# Exploring a minibinder for a HIRAN domain-containing protein

The target is a HIRAN domain-containing protein from an Acidobacteriota bacterium.

Target sequence: MREVVSGTPPWAGKARIELFGNRDVAIVGTSYHQDVLARIAGDALKRREHVAFTALIVPEPENPHDPNAVAVVADGLGPVGYFGRRDAVRYRAMAAELLRRRAVGACEAFLTGGWTDEATIGVRLEIEGPEDTAQQVRAHRA

Starting minibinder: GPKVNLIELDDIVLDAIEEIEEDLKKKIKKGDKEAQEDLYILYDFENNASPYFEAKDEKKSYKKILKVMKKYKKKMEDIDKLYKKVKKLVQ

This is the structural model for those sequences.
């Protein structure tokens, strides 16, 4: 039997541009990915430990619902959500620079939540504000 | 009372969350342990409210957001203030 050769995810094979900063950008749609996020978290969130992972920032200009859509992917594990509508607009310049370079962003992300009853696990990205993040992409040399 | 559309309500709530977070991070940088606990509460609130932002059914969405705020308003004064503000705007 042919295994799942992962069909090539849209982010596979693209250059990665490291993005960094101390502004926490909240990700939406994480409720649909709780199994993946719980695997990342293990028991650490209940102990209030910082749980970090590498997130990929993947513009989706062909998204039929929102051409500004920016997907967020846990490296090696799969999608975990999207930039919220407001943030997708605010970070358009970053997304445009990534698309021009046929690249994805890569940044540290961390998990939130799981500290109270009925809490869901969320994701925040450690990147700068929209202008500075776009400049980080522009300054990248292959 | 006066009504605003859902996008304006989303902006009001999201702007408030950003401001509260920035203030808490400043306090945390100065060593305020109570602010660290408040930041955990704020993130937990946001995660639970998040599914209801950008929803298609505007009135149902904000009733659910108010319900989430009601769970957290006793834990954090800034969420109580936001609850009262949003409750007036939805009525």
């Amino acid at each position: 039997m042919r295994e799942v050769v992962s069909g090539t995810p849209p982010w596979a094979g693209k250059a990665r541009i490291e993005l960094f900063g101390n502004r926490d950008v909240a990700i939406v749609g994480t409720s649909y990915h709780q199994d993946v996020l719980a695997r990342i978290a293990g028991d650490a969130l209940k102990r209030r430990e910082h749980v970090a992972f590498t997130a990929l920032i993947v513009p989706e200009p062909e998204n039929p619902h929102d051409p500004n859509a920016v997907a967020v992917v846990a490296d090696g594990l799969g999608p975990v959500g999207y930039f919220g509508r407001r943030d997708a607009v605010r970070y358009r310049a970053m997304a445009a620079e990534l698309l021009r370079r046929r690249a994805v962003g890569a940044c540290e992300a961390f998990l939130t939540g799981g500290w109270t009853d009925e809490a869901t696990i969320g994701v925040r990205l450690e990147i700068e504000g929209p202008e500075d993040t776009a400049q980080q992409v522009r300054a990248h040399r292959a | 009372g006066p009504k605003v559309n859902l996008i304006e309500l989303d902006d009001i709530v999201l702007d408030a969350i950003e401001e509260i977070e920035e203030d808490l991070k400043k306090k945390i940088k100065k060593g305020d342990k109570e602010a660290q606990e408040d930041l955990y509460i704020l993130y937990d609130f946001e995660n639970n409210a998040s599914p209801y932002f950008e929803a298609k059914d505007e009135k149902k969405s904000y009733k659910k957001i108010l319900k989430v705020m009601k769970k957290y308003k006793k834990k954090m004064e800034d969420i109580d203030k936001l609850y009262k503000k949003v409750k007036k705007l939805v009525q």

Every structure and binding outcome here comes from computation rather than experiment.

## 1. Positions 10 and 48

Would serine in place of the binder's Asp10, with glutamate in place of its Asn48, give a better binder? No, the prediction is an equivalent one. Ser10 gives up a salt bridge to target Arg85, which seems dispensable here. Glu48, like the asparagine, only grazes target Glu118 and Ala119. The starting design remains the running best.

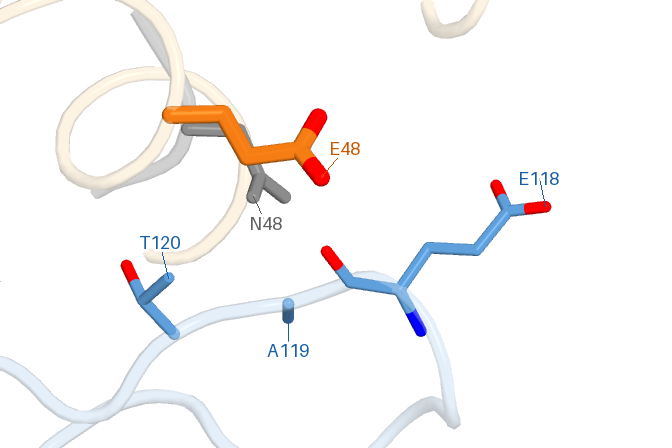
Glutamate in place of Asn48 near target Glu118, Ala119 and Thr120, with the old side chain gray, the new one orange and target residues blue. Here and below, any dashes link polar atoms that lie close in one sampled model; the text counts only contacts that most of the models share.

## 2. Positions 43 and 46

Would a mutant with aspartate in place of Tyr43 and lysine in place of Glu46 be preferred over the running best? No, neither is predicted to bind better. In helix 2, Tyr43 rests against target Thr112, Trp115 and Arg124. Asp43 trades that packing for a salt bridge to Arg124, while Lys46 loses the glutamate's bridge to the same arginine. The mutations may offset each other, and neither is kept.

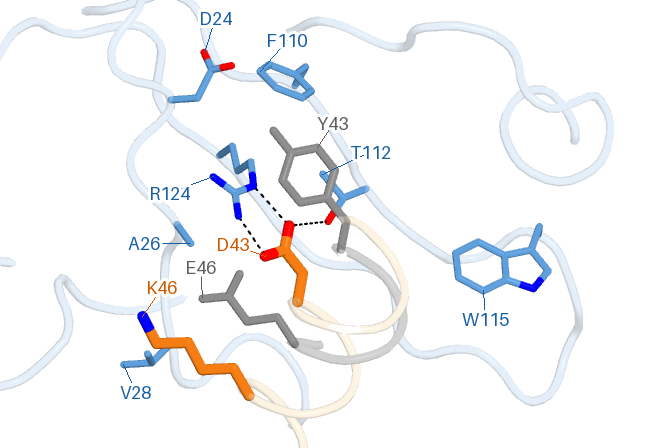
Aspartate in place of Tyr43 and lysine in place of Glu46, with target Thr112, Trp115 and Arg124.

## 3. Position 46

Does methionine in place of Glu46 improve the binder? No, predicted binding is about the same. Methionine loses the salt bridge to target Arg124 and finds no lasting contact, suggesting that this exposed charge pair contributes little. Glu46 stays.

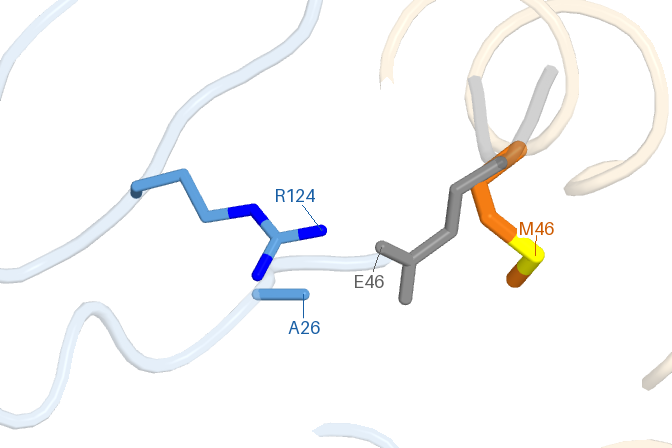
Methionine in place of Glu46, with target Ala26 and Arg124.

## 4. Positions 18 and 40

Which way, if any, would tyrosine in place of Glu18 and phenylalanine in place of Tyr40 move binding? In the model, it stays put. In helix 1, Tyr18 exchanges salt bridges to target Arg86 and Arg90 for a hydrogen bond to the target's Ala26 backbone. Phe40 lies against target Arg48 and Trp115, as the tyrosine does. Neither mutation is carried forward.

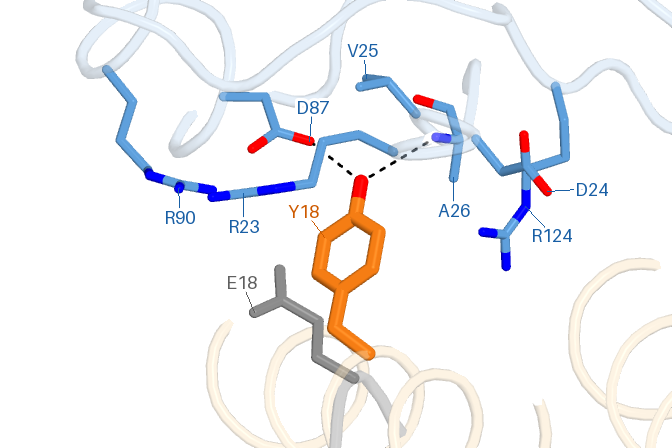
Tyrosine in place of Glu18, with target Ala26 and Arg90.

## 5. Positions 47 and 75

Would serine in place of Asn47, with threonine in place of Lys75, give a better binder? No, a worse one is predicted, so both are dropped. Asn47 hydrogen-bonds to target Thr112 and the backbones of Thr112 and Thr120, which the shorter serine hardly reaches. Lys75, in helix 3, only brushes target Thr116, and Thr75 has no steady partner. Position 47 is the likelier cause, though it is not isolated.

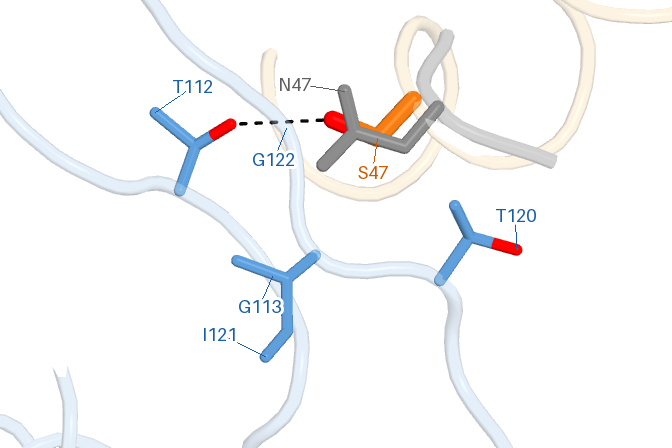
Serine in place of Asn47, with target Thr112, Thr120 and Gly122.

## 6. Position 44

Would glutamate in place of Asp44 be preferred for engaging the target? No, the prediction favors neither. The longer acid still leans on target Trp115, and swaps a hydrogen bond to Thr116 for packing against Ala119, apparently an even trade. Asp44 stays.

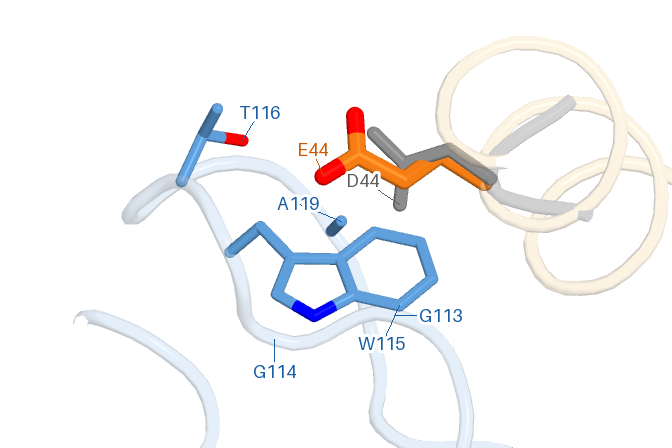
Glutamate in place of Asp44, with target Trp115, Thr116 and Ala119.

## 7. Positions 47 and 48

Do threonine in place of Asn47 and glutamate in place of Asn48 make a better binder? Yes, they are predicted to, and this mutant becomes the running best. Thr47 loses the asparagine's backbone hydrogen bonds but keeps one to target Thr112 and settles against Thr120 and Gly122. Its methyl group, which serine lacks, may suit the space over that glycine. Glu48 makes no lasting contact, so threonine is the plausible contributor, though the pair is only tested together.

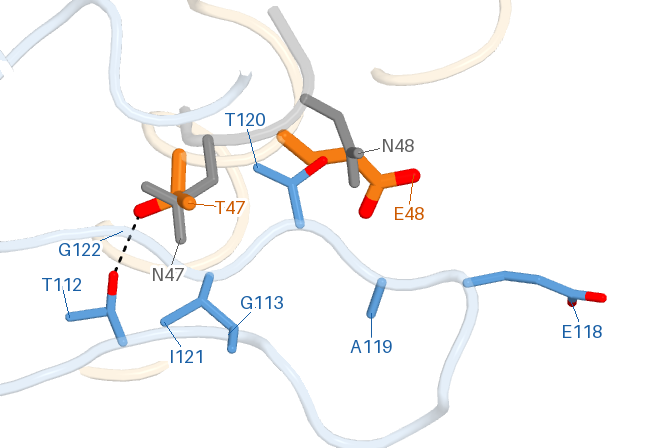
Threonine in place of Asn47 and glutamate in place of Asn48, with target Thr112, Thr120 and Gly122.

## 8. Position 44

In what direction would tyrosine in place of Asp44 move binding? Sharply downward, by prediction. The aspartate now hydrogen-bonds to the backbone of target Gly113, whereas tyrosine presses against Gly113 and Trp115. Binder Asp10 also loses its bridge to target Arg85. The ring may be too bulky beside this loop, and it is discarded.

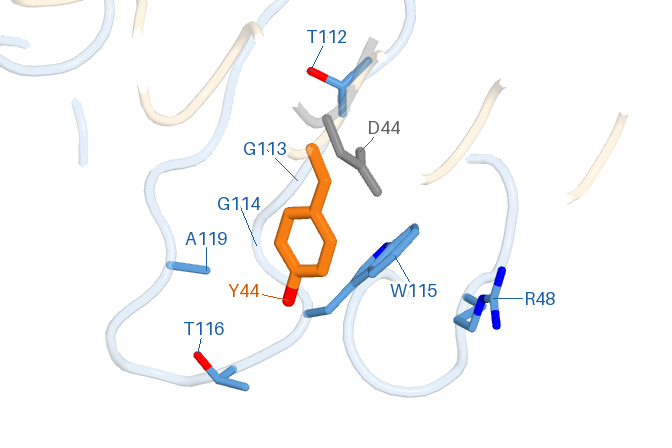
Tyrosine in place of Asp44, with target Gly113 and Trp115.

## 9. Position 72

Would phenylalanine in place of Tyr72 give a better binder? No, a much worse one is predicted. In the running best, this helix 3 tyrosine only skims target Trp115, and phenylalanine makes no steady contact. So small a change in contacts does not explain the loss. Tyr72 stays.

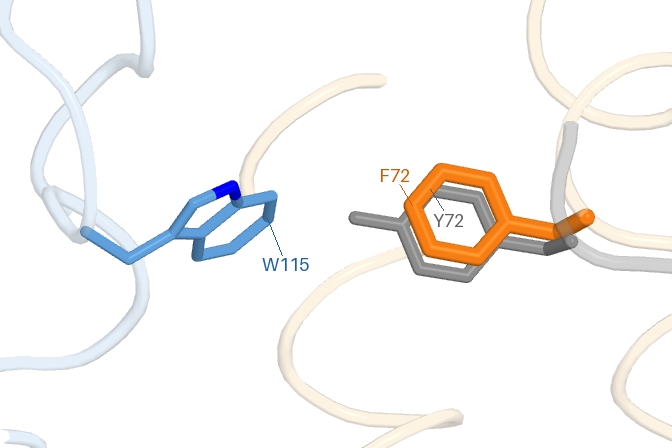
Phenylalanine in place of Tyr72, with target Trp115.

## 10. Position 40

Would glutamate in place of Tyr40 be preferred over the running best? Yes, it is predicted to bind better and is carried forward. By now Tyr40 has no steady hold on the target. Glu40 only grazes target Arg48, but an acid may complement that nearby positive charge. Elsewhere, binder Glu21 regains a salt bridge to target Arg124.

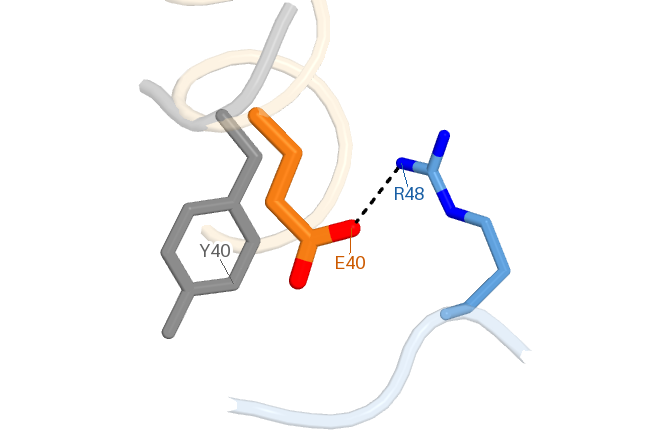
Glutamate in place of Tyr40, with target Arg48.

## 11. Position 44

Does alanine in place of Asp44 make a better binder? Yes, the model says it does, giving a new running best. Alanine surrenders the aspartate's current salt bridge to target Arg48 and hydrogen bond to the Gly113 backbone, yet still touches Trp115. Binder Thr47 gains packing against target Gly122. Since glutamate changes little and tyrosine hurts, a small nonpolar side chain may let helix 2 sit more snugly without burying a charge.

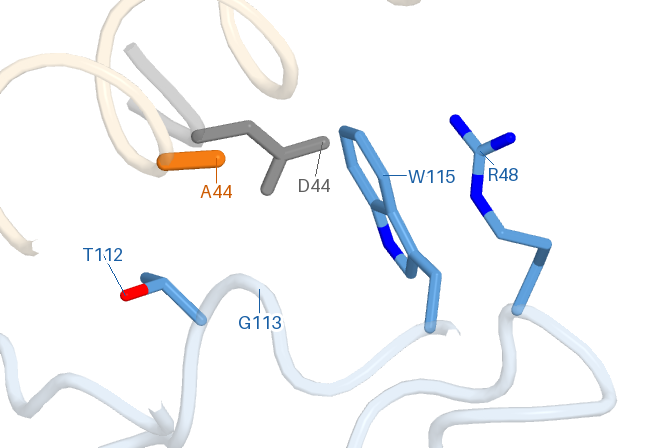
Alanine in place of Asp44, with target Arg48, Gly113 and Trp115.

## 12. Positions 10 and 15

Which way would asparagine in place of Asp10 and glutamine in place of Asp15 move binding? Steeply downward in the prediction, and neither is kept. These helix 1 acids pair with target Arg85 and Arg86, respectively. With neutral amides, the binder cannot be placed reliably on the target. The first mutant tolerates losing Asp10, so Asp15 or the combined loss of charge may be responsible.

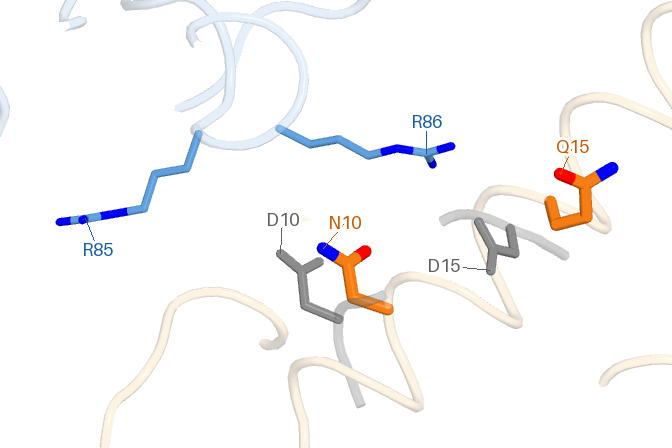
Asparagine in place of Asp10 and glutamine in place of Asp15, with target Arg85 and Arg86.

## 13. Position 43

Would histidine in place of Tyr43 give a better binder? No, a worse one is expected. Tyrosine now hydrogen-bonds to target Asp24 and lies across Phe110, Thr112 and Arg124. Histidine retains only Thr112 and Arg124, probably because its smaller ring cannot span the site. Tyr43 stays.

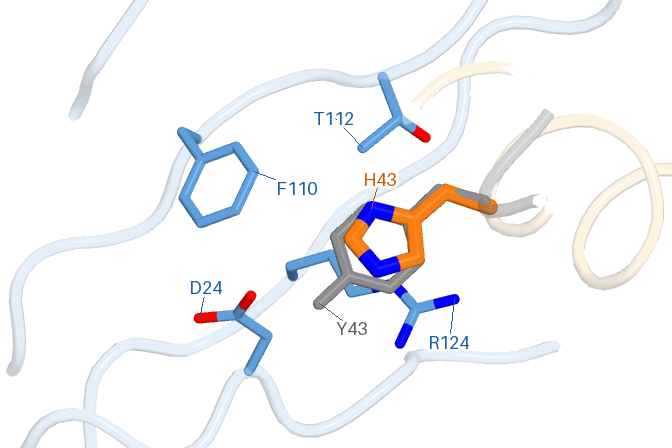
Histidine in place of Tyr43, with target Asp24, Phe110, Thr112 and Arg124.

## 14. Positions 46 and 49

Would a mutant with glutamine in place of Glu46 and valine in place of Ala49 be preferred? Yes, it is predicted to bind better and becomes the running best. Gln46 turns the salt bridge to target Arg124 into a hydrogen bond, fitting the earlier hint that this charge is unnecessary. Neither alanine nor valine at 49 steadily touches the target, so any effect there is probably indirect. Their shares of the gain are unknown.

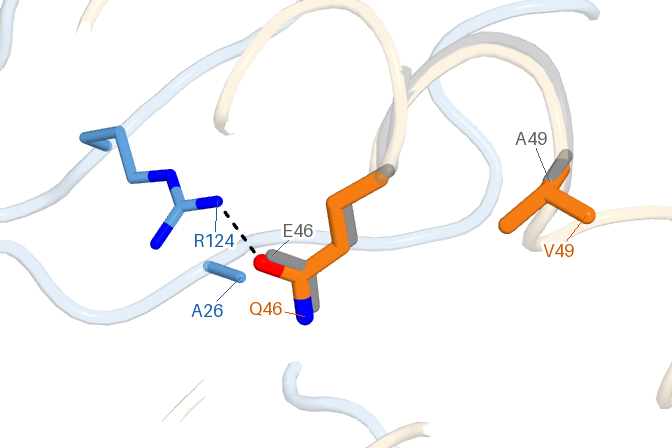
Glutamine in place of Glu46 and valine in place of Ala49, with target Ala26 and Arg124.

## 15. Position 43

Does glutamine in place of Tyr43 improve the binder? No, predicted binding is far worse, and the mutation is dropped. Tyrosine's hold on target Asp24, Phe110, Thr112 and Arg124 gives way to a complex too uncertain to interpret. A flexible amide presumably cannot replace the ring's broad surface.

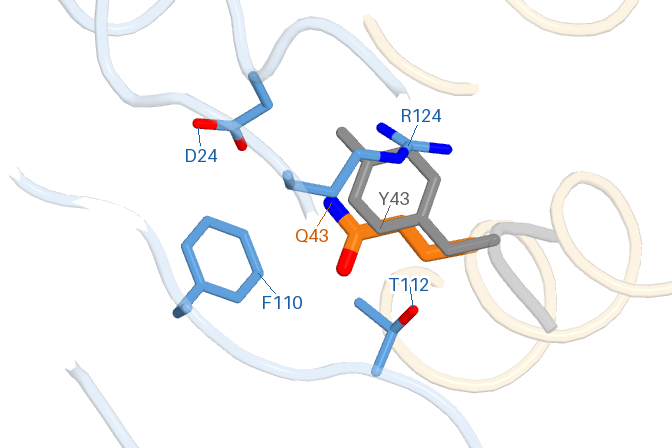
Glutamine in place of Tyr43, with target Asp24, Phe110, Thr112 and Arg124.

## 16. Positions 25 and 43

In what direction would arginine in place of both Lys25 and Tyr43 move binding? Strongly downward, the model says, so neither is kept. Arg25 retains the salt bridge to target Asp24 but loses the lysine's hydrogen bond to the target's Asn22 backbone. Arg43 also pairs with Asp24, but abandons target Phe110 and Thr112 and brings positive charge against Arg124. Binder Ala44 loses touch with target Trp115. Repulsion and lost packing may both contribute.

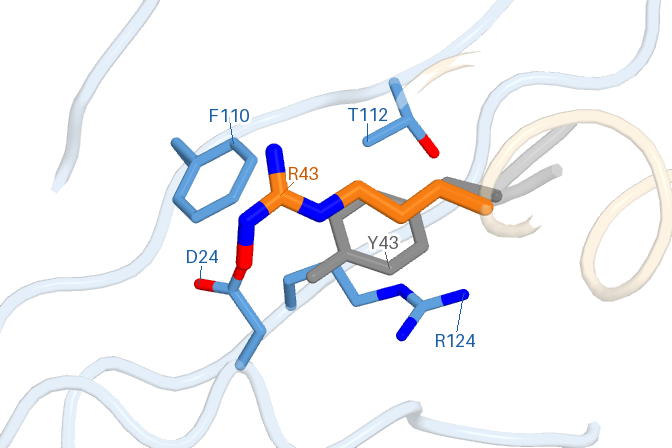
Arginine in place of Tyr43, with target Asp24, Phe110, Thr112 and Arg124.

## What this target wants

The best design overall is mutant 14, carrying Glu40, Ala44, Gln46, Thr47, Glu48 and Val49. It is predicted to bind far better than the starting design, with a confidently modelled interface.

Final sequence: GPKVNLIELDDIVLDAIEEIEEDLKKKIKKGDKEAQEDLEILYAFQTEVSPYFEAKDEKKSYKKILKVMKKYKKKMEDIDKLYKKVKKLVQ

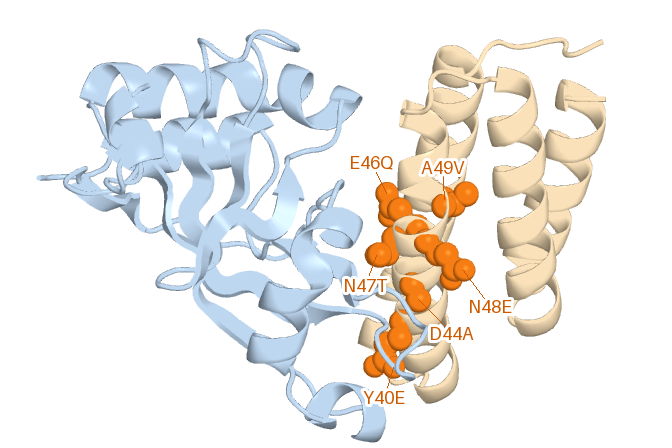
The final complex, with the target pale blue, the binder pale orange and side chains that differ from the start as orange spheres.

On binder helix 1, the predictions favor acids facing the target's arginines. Asp10, Asp11, Asp15 and Glu18 meet target Arg85, Arg86 and Arg90, with Leu14 resting on Arg86. Further along, binder Lys25 engages target Asn22 and Asp24.

On helix 2, they favor close fit. Tyrosine at 43 spans target Asp24, Phe110, Thr112 and Arg124, although aspartate there, paired with Lys46, is tolerated in the starting design. Small alanine at 44 suits target Trp115, and threonine at 47 sits against target Thr120 and Gly122. A neutral hydrogen-bonding side chain at 46 serves for target Arg124, and glutamate is preferred to tyrosine at 40, near target Arg48.

The predictions argue against neutralizing Asp10 and Asp15 together, placing a bulky ring at 44, or putting histidine or glutamine at 43. Arginine at 43 and serine at 47 are suspect, though each appears only alongside another mutation. Tyr72 is best left intact, even though its contacts do not reveal why.